# Mutating a nanobody against an Elysia gamma-glutamylcyclotransferase family protein

The target was a gamma-glutamylcyclotransferase family protein from Elysia.

Target sequence: MSHDKDQHYVFVYGTLKTGQPNHYYLTEDFSTGKATLLGTGETMHAFPLVVATVNNLPFLLPVEGKGENVQGEIYEIDDQKLYWLDDFESHPSWYKREIIEIRLMDGTLKVEGQVMTKGDVCQCWVYFLPGYKPEMLALKMLKSYASLSPDHLPYNTNEEMTSLEDT

Starting nanobody: QVQLVESGGGLVQPGGSLRLSCVDSRSLLSLYISNWYRQAPGKERELVAALLKSGTTNYADSVKGRFTISRDNAKNTVYLQMRDLKPEDTAVYYCNLPTALPGLSNPWGQGTQVTVSS

A model of the two together, with the target as the first chain:
Amino acid sequence: MSHDKDQHYVFVYGTLKTGQPNHYYLTEDFSTGKATLLGTGETMHAFPLVVATVNNLPFLLPVEGKGENVQGEIYEIDDQKLYWLDDFESHPSWYKREIIEIRLMDGTLKVEGQVMTKGDVCQCWVYFLPGYKPEMLALKMLKSYASLSPDHLPYNTNEEMTSLEDT
Amino acid sequence: QVQLVESGGGLVQPGGSLRLSCVDSRSLLSLYISNWYRQAPGKERELVAALLKSGTTNYADSVKGRFTISRDNAKNTVYLQMRDLKPEDTAVYYCNLPTALPGLSNPWGQGTQVTVSS
Repeated sequence: MSHDKDQHYVFVYGTLKTGQPNHYYLTEDFSTGKATLLGTGETMHAFPLVVATVNNLPFLLPVEGKGENVQGEIYEIDDQKLYWLDDFESHPSWYKREIIEIRLMDGTLKVEGQVMTKGDVCQCWVYFLPGYKPEMLALKMLKSYASLSPDHLPYNTNEEMTSLEDT
Repeated sequence: QVQLVESGGGLVQPGGSLRLSCVDSRSLLSLYISNWYRQAPGKERELVAALLKSGTTNYADSVKGRFTISRDNAKNTVYLQMRDLKPEDTAVYYCNLPTALPGLSNPWGQGTQVTVSS
């Protein structure tokens, strides 16, 4: 069976993950598009995953070779959900999505008619912060994000960011 | 702290109409996705309508053709126009501004009750 032209794969590493504060926005019904959890994975190359700003946000920085092989979740999404995510992530003005390689850690995926299992590599959209401030590279680099963690304060929506430049 | 304020709910008969409003004096609503949600007693909260930054709208299947989401940038207000209301539309309605840029997203407010009596 040939590839479905309306399907995309997205790798989420932050607040959209299962059990994290914004997950519910990702899994809402058809009115914002469709998203189906396929499994868990990690980035093939190391990237910095840091928690920063007054809101304790996770950011993935496009600095290949620094940080960790970041863990996250792989979702199959349609065009409508991809456009919704772009608005949610303020792409391309804030986060910028790129295709990267993700190694499957758990689950079974069917991608372009091929069955993929643990250890196989798939291509996923991921949202990077390309406009990061250099001091972010001095922050602790995480392998996996959780809002409740000994490594940082919890995700906090009660503090105000005054502009997109506060990163 | 300023919160999103929902208003415009009430008791209506089946087939009736209501217009809900959502306002926040601190936020420029045009900079965000604007969503309306509803929660009936004993049910999980569900997305009803979304207004993307581009102006594109999306609706739950259960309300397509009956509900319209819109934004008045001059009044910094998001509306949900509800027409042809049905008993199953009975719920507390909430607005929210989903964004990856936290601190600008608001906590869930008290909502506004819509009751459609049969």

All structures and changes in binding were predicted by computer, with nothing measured at the bench.

## 1. Lys53Asn and Thr99Phe

Binder Lys53, in CDR2, hydrogen-bonded to target Asp87 and Ser90, while CDR3's Thr99 grazed target Phe88. If adopted, these mutations were predicted to hold the target far more weakly.

No reliable pose emerged, and the starting design remained the incumbent. Losing a positive charge beside an aspartate may have hurt, as may the bulky new ring.

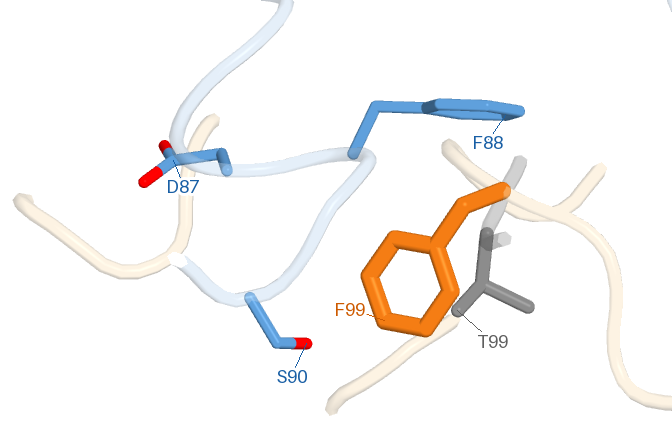
Thr99Phe overlaid on the earlier pose, with the old side chain gray, the new one orange, and target Asp87, Phe88 and Ser90 blue. Dashes in these pictures mark polar contacts in a single prediction; the text goes by what most predictions agree on, which may be fewer bonds.

## 2. Asn58Gln and Pro98Phe

CDR2's Asn58 touched target Ser31 and hydrogen-bonded to target Gln80; CDR3's Pro98 rested against target Tyr25 and Phe88. Honestly, the modelled mutant looked like a step backward.

It could not be placed with confidence and was dropped. Phenylalanine may have crowded the target's aromatic rings, though neither mutation was tested alone.

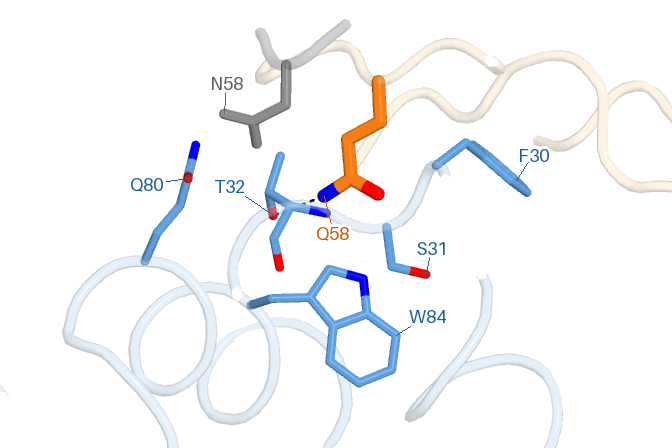
Asn58Gln with target Ser31, Thr32, Gln80 and Trp84.

## 3. Arg26Tyr and Ile33Val

In CDR1, Arg26 had no lasting contact, whereas Ile33 lay against Trp84, Asp87 and Phe88 on a target helix. The short version of the prediction: likely much worse binding.

The pose was uncertain, and the incumbent stayed. Valine is one carbon smaller than isoleucine and perhaps covered the helix's aromatic face too poorly.

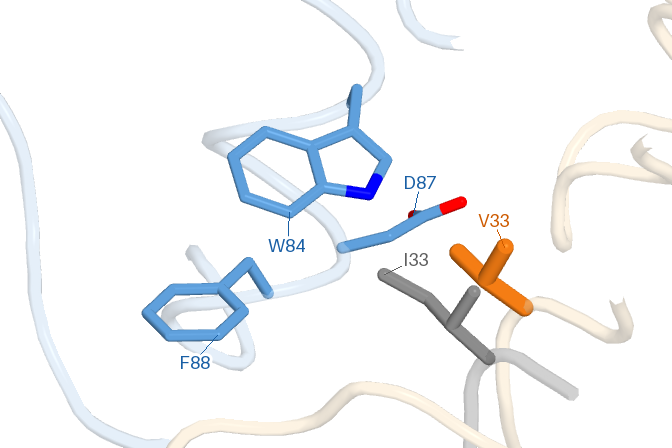
Ile33Val with target Trp84, Asp87 and Phe88.

## 4. Asn35His and Tyr59Arg

CDR1's Asn35 only brushed target Glu28, and CDR2's Tyr59 scarcely reached target Ser31. Swapped into the incumbent, the pair boosted predicted binding and was kept.

Binder His35 packed against and hydrogen-bonded to target Trp84, which binder Pro98 now touched too. Binder Arg59 stayed peripheral. Fuller coverage of the tryptophan was a plausible cause, although the arginine's charge could have contributed.

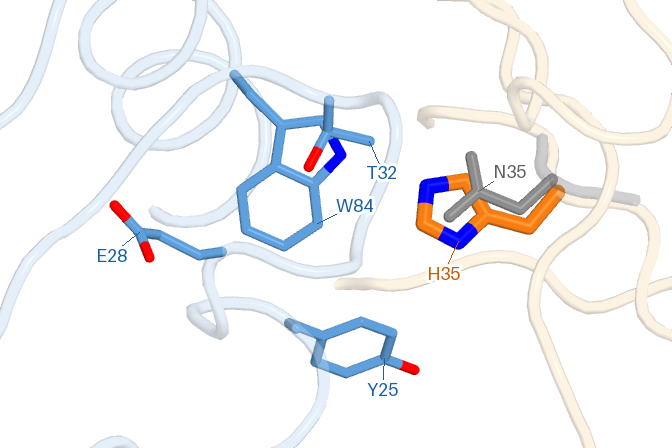
Asn35His with target Tyr25, Glu28 and Trp84.

## 5. Leu101Val and Pro102Ser

In CDR3, Leu101 leaned on target Ser90 and Trp94, and its neighbour Pro102 on target Thr53, Leu57 and Trp94. By the calculations, the mutations appeared to compromise binding severely.

The mutant had no dependable pose and was discarded. Shortening leucine and exchanging rigid proline for polar serine probably stripped nonpolar cover from the tryptophan and loosened the loop.

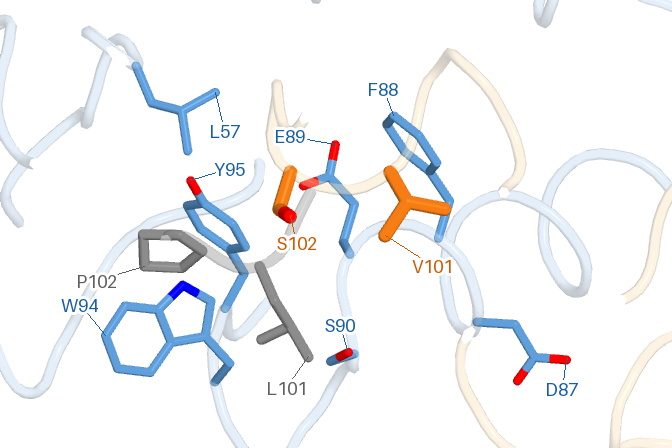
Leu101Val and Pro102Ser overlaid on the earlier pose, with target Leu57, Ser90 and Trp94.

## 6. Leu52Asp and Leu101Ser

CDR2's Leu52 sat against target Trp84, and CDR3's Leu101 against target Ser90 and Trp94. With both replaced, the nanobody was expected to grip far more weakly.

No convincing complex formed in the model, so the leucines stayed. Small polar side chains were presumably poor partners for the broad tryptophan rings, and the aspartate may also have repelled target Asp87.

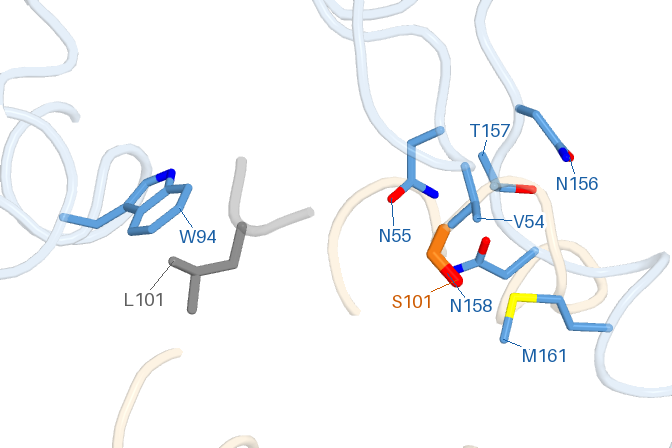
Leu101Ser overlaid on the earlier pose, with target Asn55, Trp94 and Thr157.

## 7. Leu101Gln and Ser105Gln

Binder Leu101 again started against target Ser90 and Trp94, while Ser105, further along CDR3, skimmed target Thr157 and Asn158. Frankly, this mutant looked like a long step backward in the prediction, and it was set aside.

The pose shifted. Binder Gln101 hydrogen-bonded to target Ser90 but left the tryptophan, and binder Gln105 met target Thr157. Packing on target Tyr24 and Thr53 also vanished. A new hydrogen bond apparently could not repay the lost packing.

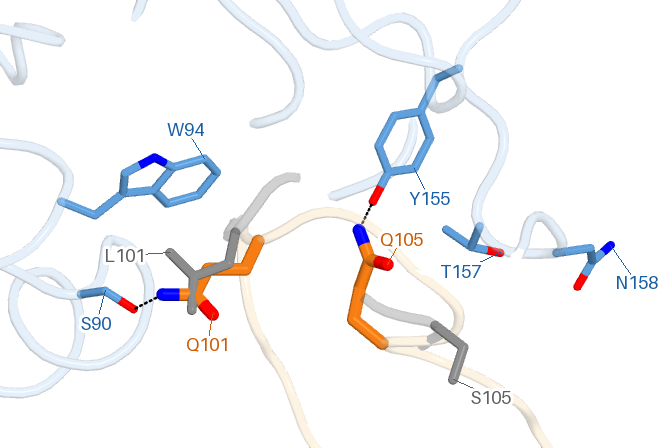
Leu101Gln and Ser105Gln with target Ser90, Trp94 and Thr157.

## 8. Pro98Leu and Ser105Thr

Binder Pro98 contacted target Tyr25, Trp84 and Phe88; binder Ser105 hardly engaged target Thr157 and Asn158. The computed verdict in brief: likely better binding, and a new incumbent.

Binder Leu98 kept target Tyr25 and Phe88, while binder Thr105 settled along target Thr157 through Glu160. Binder Arg26 gained a salt bridge to target Glu160, and binder Ser54 a hydrogen bond to target Tyr83, although binder His35 let go of target Trp84. The two larger side chains seemed to broaden the interface, but their shares could not be separated.

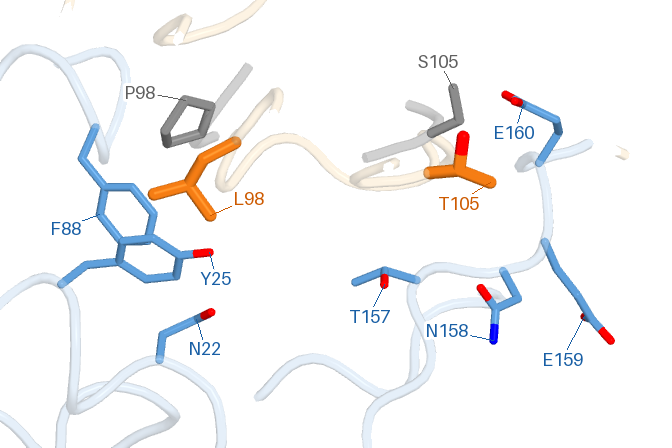
Pro98Leu and Ser105Thr with target Tyr25, Phe88 and Thr157 through Glu160.

## 9. Ala100Pro and Leu104Ser

In CDR3, Ala100 touched target Phe88, and the backbone of binder Leu104 hydrogen-bonded to target Asn55. Introduced into the incumbent, the changes sharply impaired modelled binding and were rejected.

There was no trustworthy pose. Proline lacks an amide hydrogen and restricts the backbone, so it may have distorted a loop that bound partly through its main chain.

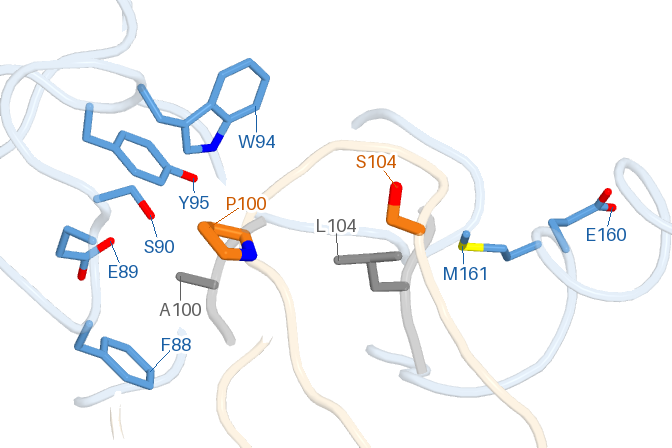
Ala100Pro and Leu104Ser with target Phe88, Glu89 and Trp94.

## 10. His35Asn and Lys53Arg

Binder His35 now rested on target Tyr25, and binder Lys53 hydrogen-bonded to target Asp87 and Ser90. According to the prediction, the pair appeared to boost binding, and both were carried forward.

Binder Arg53 formed a salt bridge with target Asp87 and still bonded to target Ser90. The restored binder Asn35 had no stable partner, but binder Ala100 gained a backbone hydrogen bond to target Phe88. Charge pairing, extra room at position 35, or both may have seated the helix better.

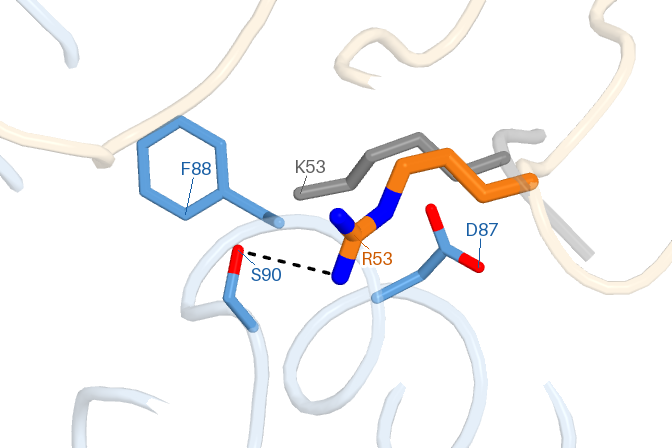
Lys53Arg with target Asp87, Phe88 and Ser90.

## 11. Ile33Leu and Pro102Gln

Binder Ile33 spanned target Trp84, Asp87 and Phe88, and binder Pro102 touched target Thr53. Had these mutations been adopted, the predicted hold would have been much weaker.

The pose was unresolved and the incumbent stood. Leucine matches isoleucine in size but branches differently, which may have spoiled the fit; glutamine may also have relaxed the CDR3 turn.

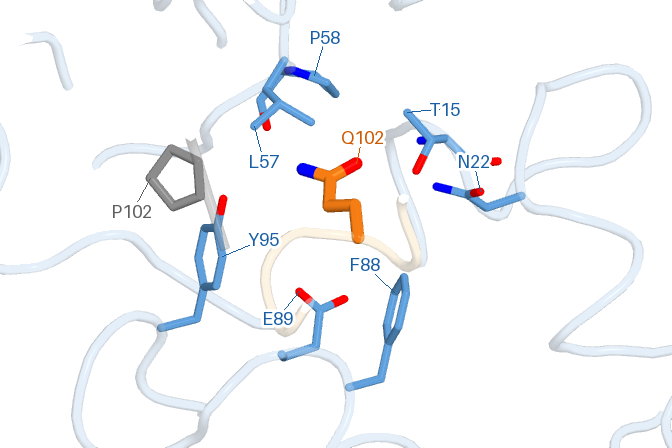
Pro102Gln overlaid on the earlier pose, with target Leu57, Phe88 and Tyr95.

## 12. Arg53Lys and Leu98Pro

Binder Arg53 engaged target Asp87 and Ser90, while binder Leu98 nestled among target Tyr25, Trp84 and Phe88. In truth, the computed mutant looked like a major setback, and it was not kept.

The nanobody moved. Its Lys53 made no salt bridge, its Pro98 missed target Trp84, and its Leu52 and Ser54 lost target Asp87. Either reversion could have loosened the hold on the helix.

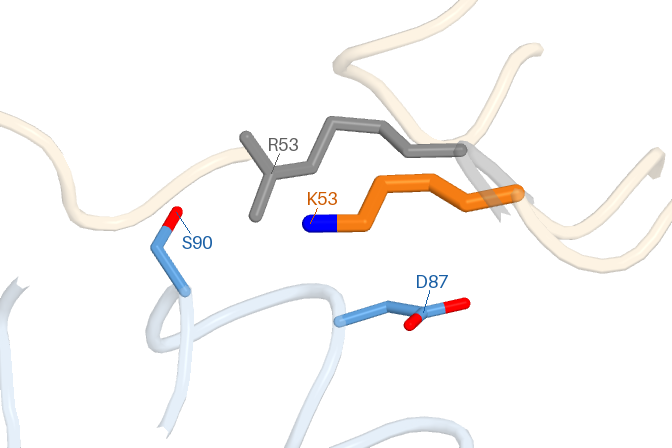
Arg53Lys with target Asp87 and Ser90.

## 13. Ile33Leu and Leu98Val

Binder Ile33 and Leu98 shared target Trp84 and Phe88, also touching target Asp87 and Tyr25 respectively. The prediction in short: likely far worse binding, leaving the incumbent in place.

Binder Leu33 retained only target Trp84, the very residue that binder Val98 failed to reach. Both replacements were hydrophobic, suggesting that this patch also demanded a particular shape and length.

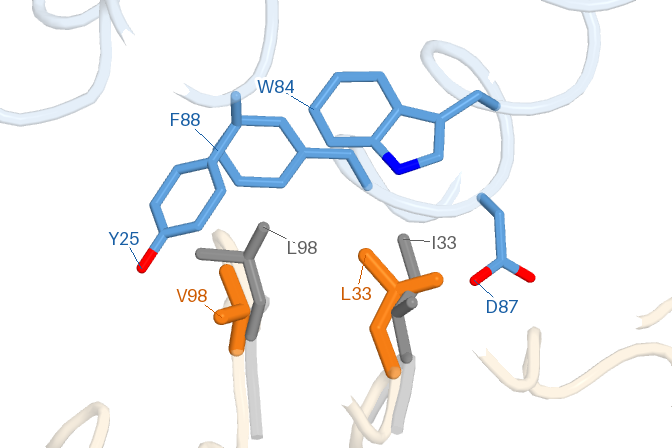
Ile33Leu and Leu98Val with target Tyr25, Trp84, Asp87 and Phe88.

## 14. Thr99Ser and Asn106Leu

These CDR3 residues made only glancing contacts, the threonine with target Phe88 and Ser90, the asparagine with target Tyr155 and Thr157. Placed in the incumbent, the mutations greatly impaired predicted binding and were abandoned.

Binder Ser99 still grazed target Phe88, and binder Leu106 found no steady partner. Binder Pro102, Gly103 and Thr105 lost contacts with target Thr53, Asn55 and Thr157 respectively. One or both original residues may therefore have helped shape the loop.

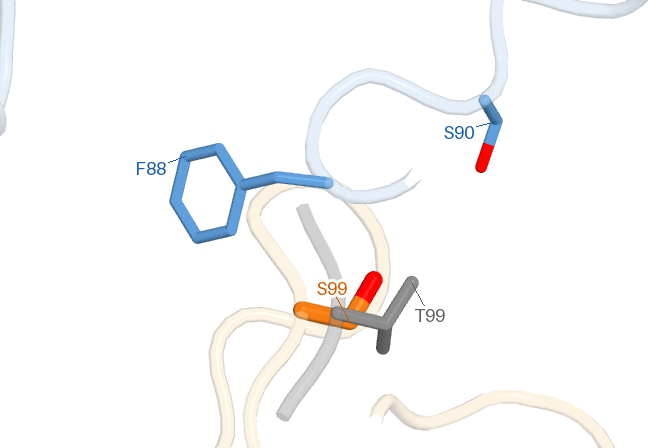
Thr99Ser with target Phe88 and Ser90.

## 15. Arg53Lys and Asn58Met

Binder Arg53 paired with target Asp87 and Ser90, and binder Asn58 lay against target Ser31 and Thr32. As modelled, the mutations appeared to strengthen binding, and both were retained.

Binder Lys53 gave up the salt bridge but hydrogen-bonded to both partners. Binder Met58 reached target Thr32, Gln80 and Trp84, its flexible nonpolar chain plausibly suiting the tryptophan. Since lysine was tolerated here, Leu98Pro became the likelier culprit in mutant 12.

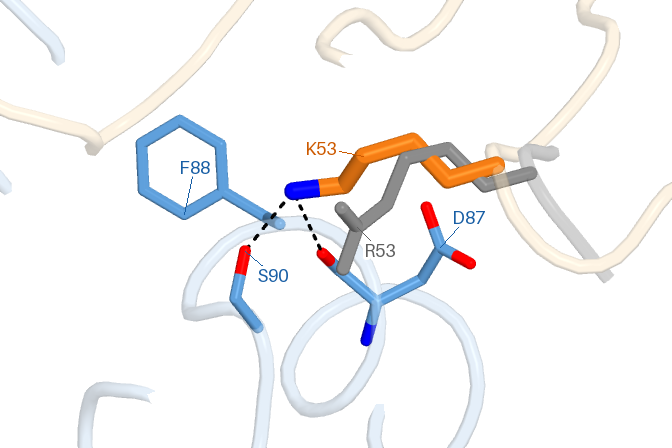
Arg53Lys with target Asp87, Phe88 and Ser90.

## The resulting nanobody

Mutant 15 was the best overall, predicted to bind far better than the start. It carried Asn58Met, Tyr59Arg, Pro98Leu and Ser105Thr, with positions 35 and 53 back at their original residues.

Final sequence: QVQLVESGGGLVQPGGSLRLSCVDSRSLLSLYISNWYRQAPGKERELVAALLKSGTTMRADSVKGRFTISRDNAKNTVYLQMRDLKPEDTAVYYCNLLTALPGLTNPWGQGTQVTVSS

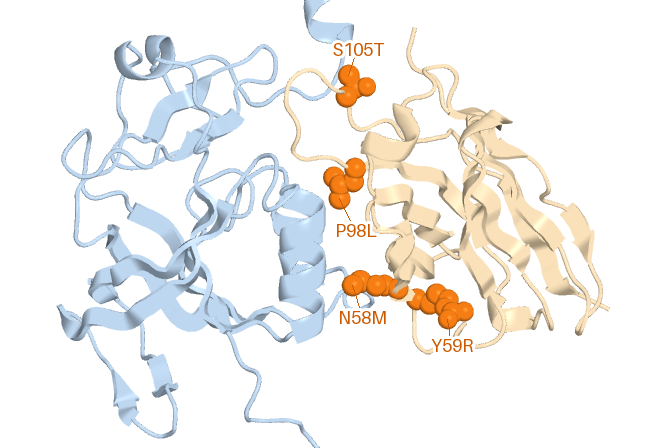
The final complex, with the target pale blue, the binder pale orange and side chains differing from the start as orange spheres.

## What this target wanted

Because mutations came in pairs, individual preferences remained inferences. The predictions favored closely fitted nonpolar side chains around target Tyr25, Trp84 and Phe88, supplied by binder Ile33, Leu52, Met58 and Leu98. Beside these, they favored lysine or arginine at binder position 53, facing target Asp87 and Ser90.

In CDR3, they favored a small alanine at 100, leucine and proline at 101 and 102 over target Trp94, and threonine at 105 along target Thr157 through Glu159. The loop's backbone added hydrogen bonds to target Asn55 and Thr157.

They disfavored mutants with polar replacements at binder positions 52, 101 or 102, shorter or differently branched chains at 33, valine or phenylalanine at 98, or proline at 100. They also favored leaving binder Thr99 and Asn106 alone, however light their contacts had seemed.